# Designing a nanobody against a LysR-family regulator

The target is a LysR-family transcriptional regulator from Gammaproteobacteria.

Target sequence: MDKLQDMRMFVAIVDNLSLVGAANQLGLSAATVTTRLKAIEQRYGVKLLQRTTRHISLTDSGAEYYRQCQQILEQVAELENVLTHQSDDVRGTIKISAPKDVAKQILLPLLSEFCTLYPNVTPQLNFHDHLFNVTERVWI

Starting nanobody, numbered sequentially along the chain: QVQLQESGGGLVQAGGSLRLSCAASGSIISILDMGWYRQAPGKQREFVAISTRKNNIYAGSVKGRFTISRDNAKNTVYLQMNSLEPEDTAVYYCNVGTSQGNYWGQGTQVTVSA

Computed backbone of the complex, before any changes:
């Protein structure tokens, strides 16, 4: 299962404010986008979007998922860019925050390769149990 | 480290307007989005609006009444709240999302009297 592709799809839906627009952007059918969105919602037991005939808006869970997707996608892009272009001057602290299942499947393999190539980098990792926040975690 | 300074809350009568602002400062690497959330007494924090690099997106309950905007030169996000209702009474929190984490303000109280 490619959770990264699901995240890219959801970001495209939000960026286009349209399931059809996301489908066109990603070279998928609208039916495929709809099916994958339902699968994400079923997996986490939440609704991510509120839809009327003409409008899409985010639920609370949708806004949180969007924020997490953007953060994770940016972290992946940063790691892949360094690995692909073999940048010479990488040192210091890299901060990664993600749900545990995303971290295990997507981020840790990339980070392991990255830290092998750049031993002067210190990773700071925050892997949490829930994609969607509970109140006690958020306010510290 | 990113510090957030919220302002613009207060008491207003139903039908009135308020404008919230939130300025981000400190060690700002790359801002992906800035937004607003709110928490009424005894309720969970809920999404209000988010300004991304590409779009402004709203919760259904505030769409058409609230407008989010941002000034990237000042790292500041605004929430123009029109046609306020007693149900909009809450502490409003600014959020800034970066690739390194999410940062929250301390909140500003908005109270809408009938």
């Amino acid at each position: 299962m490619d959770k990264l592709q699901d995240m890219r799809m959801f970001v495209a839906i939000v960026d286009n404010l349209s399931l059809v627009g996301a489908a066109n952007q990603l070279g998928l059918s609208a039916a495929t986008v709809t099916t994958r969105l339902k699968a994400i919602e079923q997996r986490y037991g939440v609704k991510l979007l509120q839809r009327t005939t003409r409008h899409i808006s985010l639920t609370d869970s949708g806004a949180e998922y969007y924020r997490q997707c953007q953060q994770i996608l940016e972290q992946v892009a940063e790691l892949e860019n360094v690995l692909t272009h073999q940048s010479d001057d990488v040192r210091g602290t890299i901060k990664i925050s993600a749900p545990k299942d995303v971290a295990k499947q997507i981020l840790l393999p990339l980070l392991s390769e990255f830290c092998t190539l750049y031993p002067n980098v210190t990773p700071q990792l925050n892997f949490h149990d829930h994609l969607f926040n509970v109140t006690e975690r958020v306010w510290i | 480290q990113v510090q957030l300074q919220e302002s613009g809350g207060g008491l207003v009568q139903a039908g009135g307007s308020l404008r919230l602002s939130c300025a981000a400062s400190g060690s700002i690497i790359s801002i992906l989005d800035m937004g607003w959330y709110r928490q009424a007494p005894g309720k969970q924090r809920e999404f209000v609006a988010i300004s991304t690099r590409k779009n402004n997106i709203y919760a259904g309950s505030v769409k058409g009444r609230f407008t989010i905007s941002r000034d990237n030169a000042k790292n500041t996000v605004y929430l123009q709240m029109n046609s306020l209702e007693p149900e909009d009474t809450a502490v409003y929190y600014c959020n800034v999302g970066t690739s390194q984490g999410n940062y929250w303000g301390q909140g500003t109280q908005v109270t809408v009297s009938a």

Every structure and outcome here comes from computational prediction, not measurement.

## Round 1: S99N and N102D

The variant with S99N and N102D should, by prediction, bind far less tightly than the starting nanobody, which remains the working design. In the binder's CDR3, Ser99 rests on target Glu74 and hydrogen-bonds to Glu78 and, through its backbone, Gln75. Binder Asn102 hydrogen-bonds to target Gln71. The variant cannot be placed reliably, and neither replacement can be blamed alone.

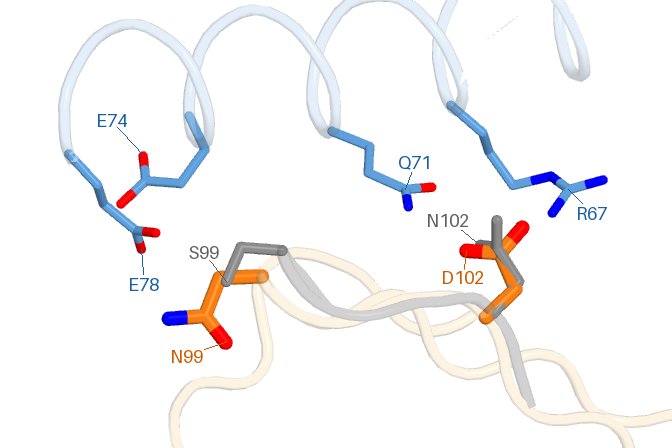
S99N and N102D overlaid on the earlier pose, with old side chains gray, new ones orange, and target Arg67, Gln71, Glu74 and Glu78 blue. These views use one predicted model apiece and draw its polar contacts as dashes; the discussion ignores those that don't recur across predictions.

## Round 2: N102G

N102G is predicted to impair binding and is dropped. Glycine lacks the amide that binder Asn102 offers target Gln71, and it may also loosen CDR3. Either could explain the loss, though there is no dependable pose to check.

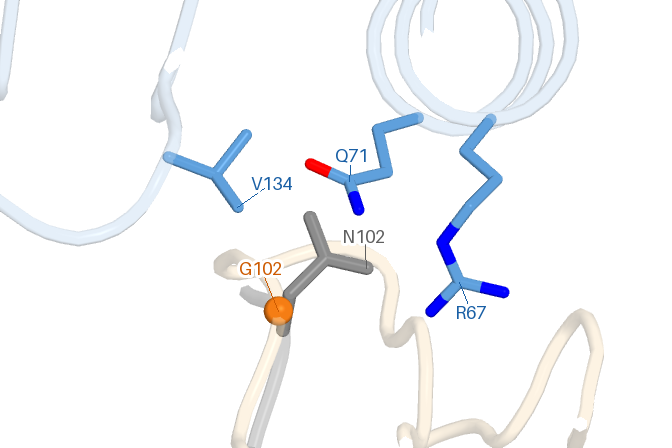
N102G with target Arg67, Gln71 and Val134.

## Round 3: L32F

Against the target, L32F makes for a worse predicted binder, so leucine stays. Leu32, in the binder's CDR1, lies against Gln70 and Glu74 on a target helix. A rigid ring may fit that surface poorly, but the variant's position is too uncertain to show it.

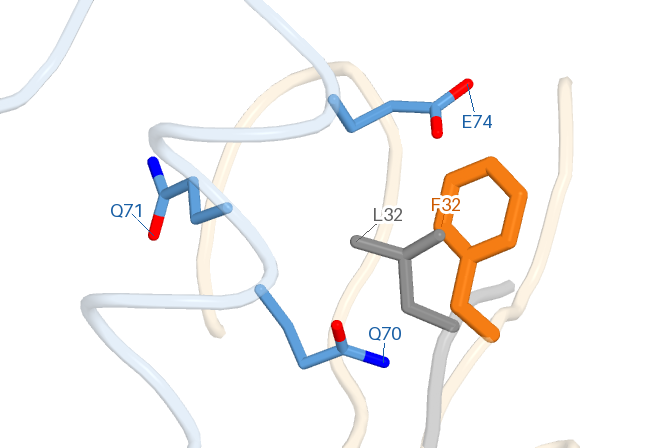
L32F overlaid on the earlier pose, with target Gln70, Gln71 and Glu74.

## Round 4: K54E and Y58Q

With K54E and Y58Q, modelled binding trails that of the working design, and both are discarded. In CDR2, Lys54 leans on target Asp15, while Tyr58 only grazes target Ser57 and Leu58. A glutamate beside that aspartate could be repelled, but no clear pose emerges, and losing the tyrosine may matter too.

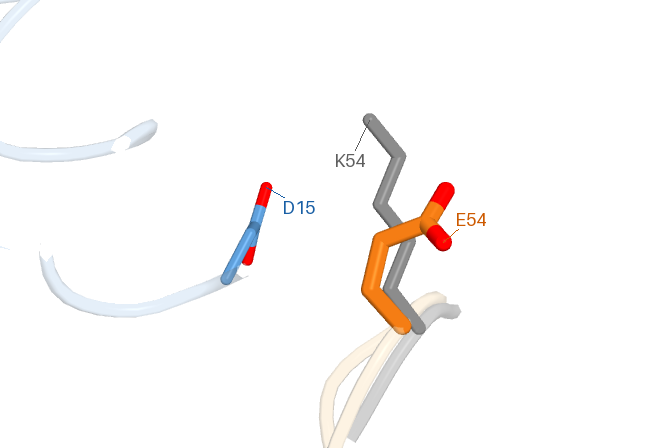
K54E with target Asp15.

## Round 5: G101S

Swap in G101S and the nanobody is expected to bind much like the working design, which keeps its glycine. Either residue at this CDR3 position just brushes target Gln71. The hydrogen bonds from binder Ser99 to target Gln75 and from binder Asn102 to target Gln71 disappear, apparently at little cost.

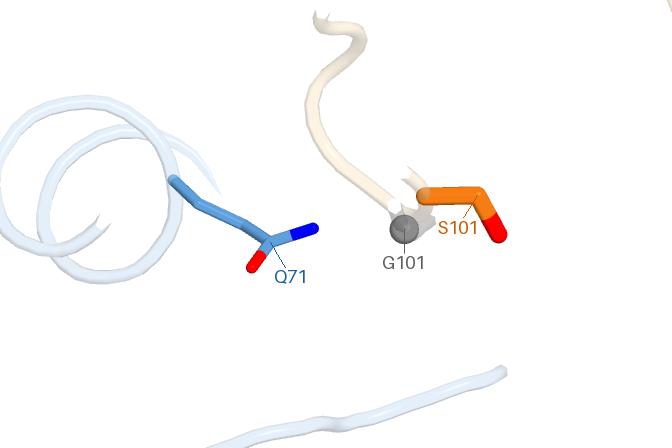
G101S with target Gln71.

## Round 6: L32T and Q100A

The variant with L32T and Q100A is predicted to bind far less tightly than the working design and is set aside. Threonine has less surface than leucine to lay against target Gln70 and Glu74, and alanine trims the CDR3 side chain that meets target Lys95. Lost packing at either site is plausible, although the complex is too uncertain to confirm it.

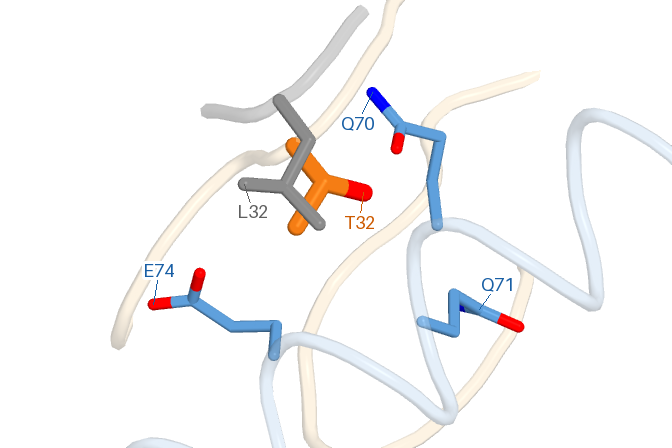
L32T with target Gln70, Gln71 and Glu74.

## Round 7: N55E and S99M

Together, N55E and S99M are expected to impair binding severely, and neither is kept. In CDR2, Asn55 hydrogen-bonds to the backbone of target Asp15 and touches Leu17. Glutamate would bring negative charge near that aspartate, while methionine removes the hydroxyl facing target Glu78. Without a trustworthy pose, both explanations remain guesses.

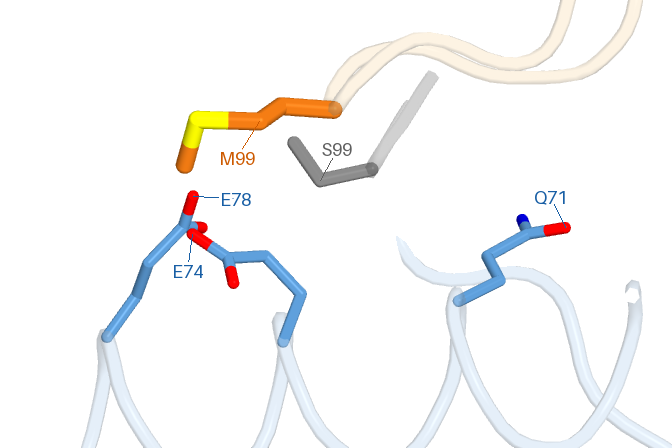
S99M overlaid on the earlier pose, with target Gln71, Glu74 and Glu78.

## Round 8: T52Y

T52Y makes for a far worse predicted binder and is rejected. Thr52 in CDR2 already sits against target Tyr66, so there may be no room for a large ring. The variant finds no convincing position on the target.

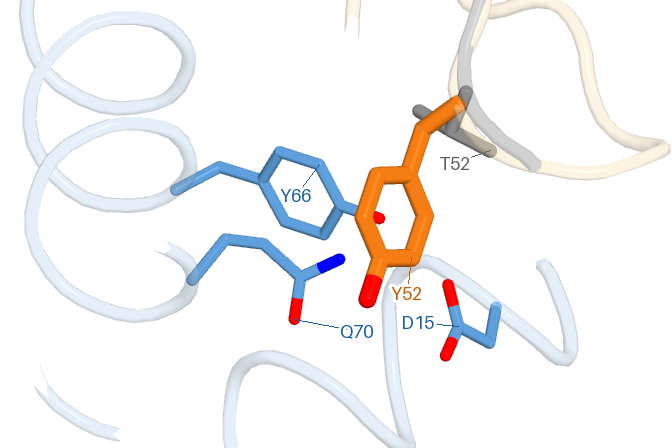
T52Y overlaid on the earlier pose, with target Asp15, Tyr66 and Gln70.

## Round 9: S30G and T52S

With S30G and T52S, computed binding surpasses that of the working design, and both are carried forward. Binder Ser52 stays against target Tyr66 and adds a hydrogen bond to it, while binder Asp33 gains one to target Gln70. Position 30 in CDR1 has no consistent target contact before or after. Still, glycine could let that loop settle differently, so the credit cannot be divided.

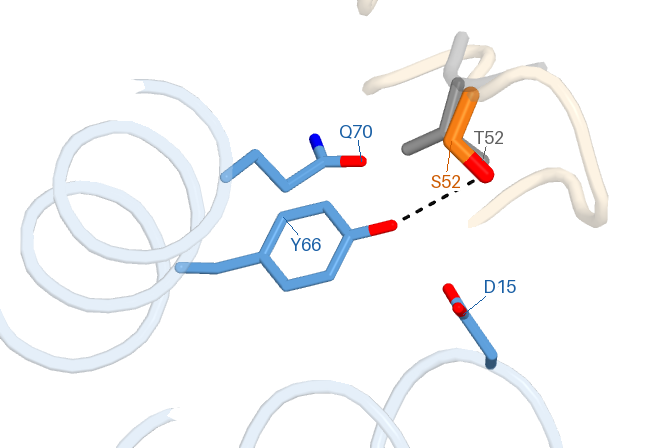
T52S with target Asp15, Tyr66 and Gln70.

## Round 10: N102D

Swap in N102D and predicted binding ends up about the same, leaving the working design unchanged. Binder Asn102 now hydrogen-bonds to target Arg67. Aspartate turns this into a salt bridge and hydrogen-bonds to target Gln71, which binder Leu32 also comes to touch. The contacts look richer and do not explain the flat result.

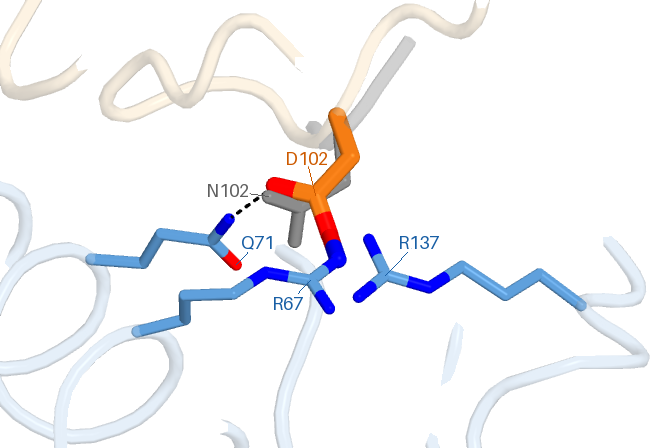
N102D with target Arg67, Gln71 and Arg137.

## Round 11: L32R and N102V

The variant with L32R and N102V should, as modelled, bind less tightly than the working design, and it is dropped. Binder Arg32 keeps contact with target Gln70 and forms a salt bridge with Glu74, but binder Val102 can only rest against target Arg67, where asparagine made a hydrogen bond. Binder Asp33 also loses its bond to target Gln70, and binder Ser99 lets go of target Glu74 and Glu78. These losses seem to outweigh the new charge pair.

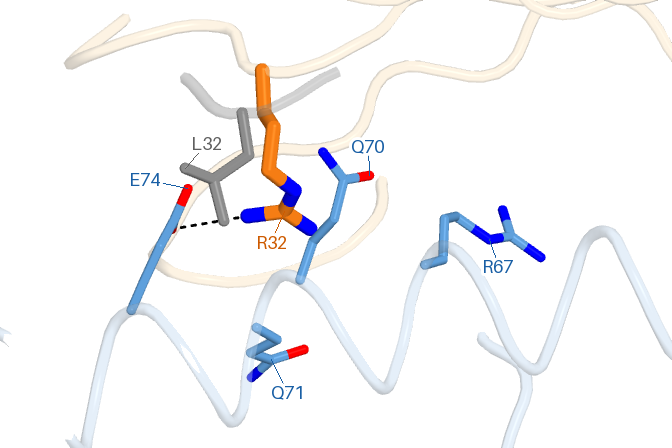
L32R with target Arg67, Gln70, Gln71 and Glu74.

## Round 12: D33Y

D33Y is predicted to improve binding and joins the working design. This CDR1 position trades a hydrogen bond to target Gln70 for packing against both Arg67 and Gln70, whose long side chains probably make a good bed for an aromatic ring. Nearby, binder Leu32 reaches target Gln71, binder Ile50 reaches target Arg67, and the backbone of binder Thr98 hydrogen-bonds to target Gln71.

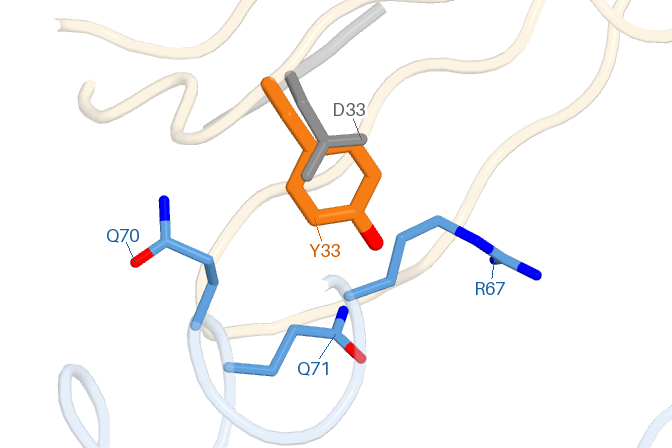
D33Y with target Arg67, Gln70 and Gln71.

## Round 13: N102D

Against the target, N102D now makes for a better predicted binder and is adopted. As in round 10, a hydrogen bond to target Arg67 gives way to a salt bridge, plus a hydrogen bond to target Gln71. Binder Tyr33 also bonds to that glutamine, as the backbones of binder Thr98 and Gly101 release it, and framework Tyr37 settles against the arginine. Only D33Y separates the two backgrounds, which suggests that the aspartate's benefit depends on the tyrosine.

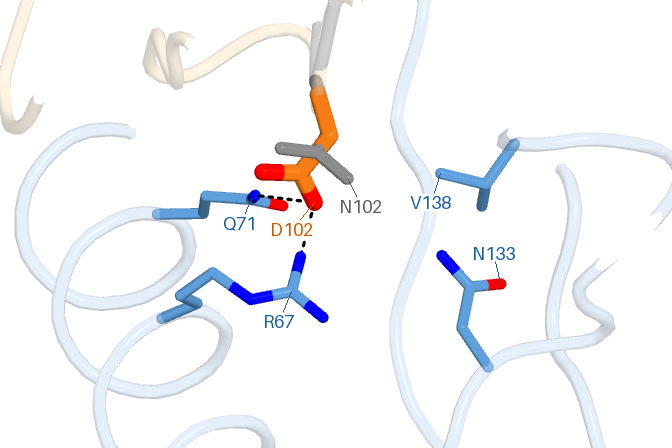
N102D with target Arg67, Gln71, Asn133 and Val138.

## Round 14: S52T and S99N

With S52T and S99N, modelled binding resembles that of the working design, so the pair is not taken up. Binder Thr52 touches target Tyr66 without serine's hydrogen bond, and binder Asn99 merely skims target Glu74, giving up the bonds to Gln75 and Glu78. Binder Leu32 and Ile50 lose some packing too. New contacts may compensate: binder Tyr33, Ile57 and Lys63 meet target Tyr66, Ser57 and His55, respectively. The pair of residues introduced in round 1 is thus tolerated in this setting.

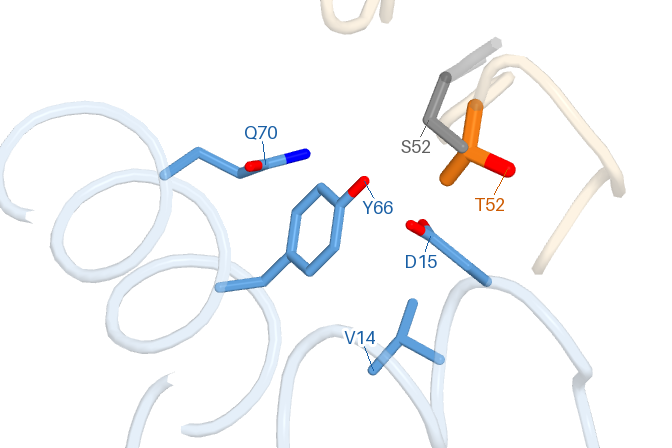
S52T with target Val14, Asp15, Tyr66 and Gln70.

## Round 15: S52T and I57A

Swap in S52T and I57A and the nanobody ends up a stronger predicted binder, so both are kept. Binder Thr52 again gives up the hydrogen bond to target Tyr66. Also in CDR2, Ile57 spans target Val14, Leu58 and Tyr66, whereas alanine touches only Leu58.

Elsewhere, binder Tyr33 gains target Tyr66, and the backbones of binder Thr98 and Gly101 regain target Gln71. Binder Leu32, Ile50 and Asn55 lose packing with target Gln71, Arg67 and Asp15, respectively. The smaller side chain may let the nanobody reseat itself, but I57A is never tested alone.

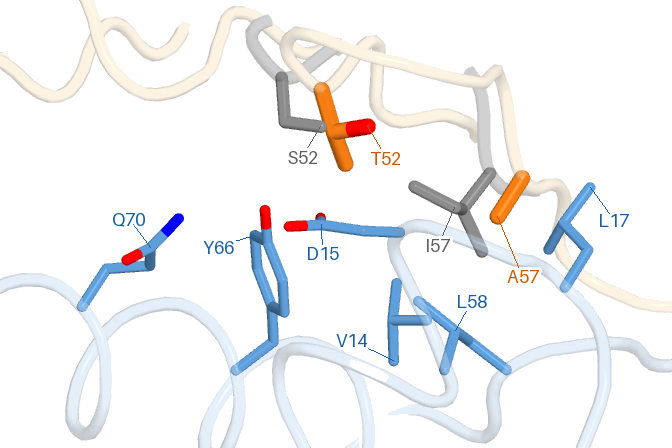
S52T and I57A with target Val14, Asp15, Leu17, Leu58, Tyr66 and Gln70.

## The final design

The round 15 design is the best overall, with far better predicted binding than the start. It carries S30G, D33Y, I57A and N102D, and position 52 is back to threonine.

Final sequence: QVQLQESGGGLVQAGGSLRLSCAASGSIIGILYMGWYRQAPGKQREFVAISTRKNNAYAGSVKGRFTISRDNAKNTVYLQMNSLEPEDTAVYYCNVGTSQGDYWGQGTQVTVSA

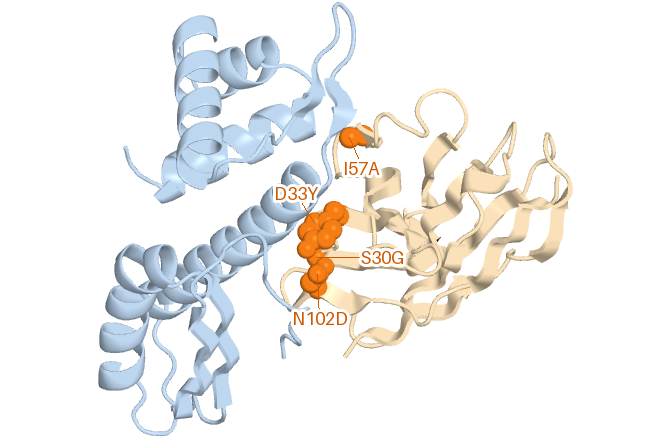
The final complex, with the target pale blue, the binder pale orange and side chains that differ from the start as orange spheres.

## What this target wants from a binder

The predictions favor a binder that covers the target's helical face at Tyr66, Arg67, Gln70, Gln71 and Glu74. The clearest preferences are tyrosine at binder position 33, offering both a ring and a hydroxyl, and, alongside it, aspartate at 102 to pair with target Arg67. Framework Tyr37 and Trp104 flank that arginine, while framework Phe47 covers target Leu58, Asp60 and Ala63, though these aromatics are never varied.

Around this core, the predictions favor leucine at binder position 32, a small hydroxyl-bearing residue at 52 and, at least with Thr52, alanine at 57. They argue against aromatic bulk at 32 or 52 and glycine at 102. Acidic residues at binder positions 54 and 55, near target Asp15, also look unfavorable, as do threonine or arginine at 32 and methionine at 99, but that evidence comes only from paired replacements. A new salt bridge does not guarantee a predicted gain, so each needs judging together with its neighbors.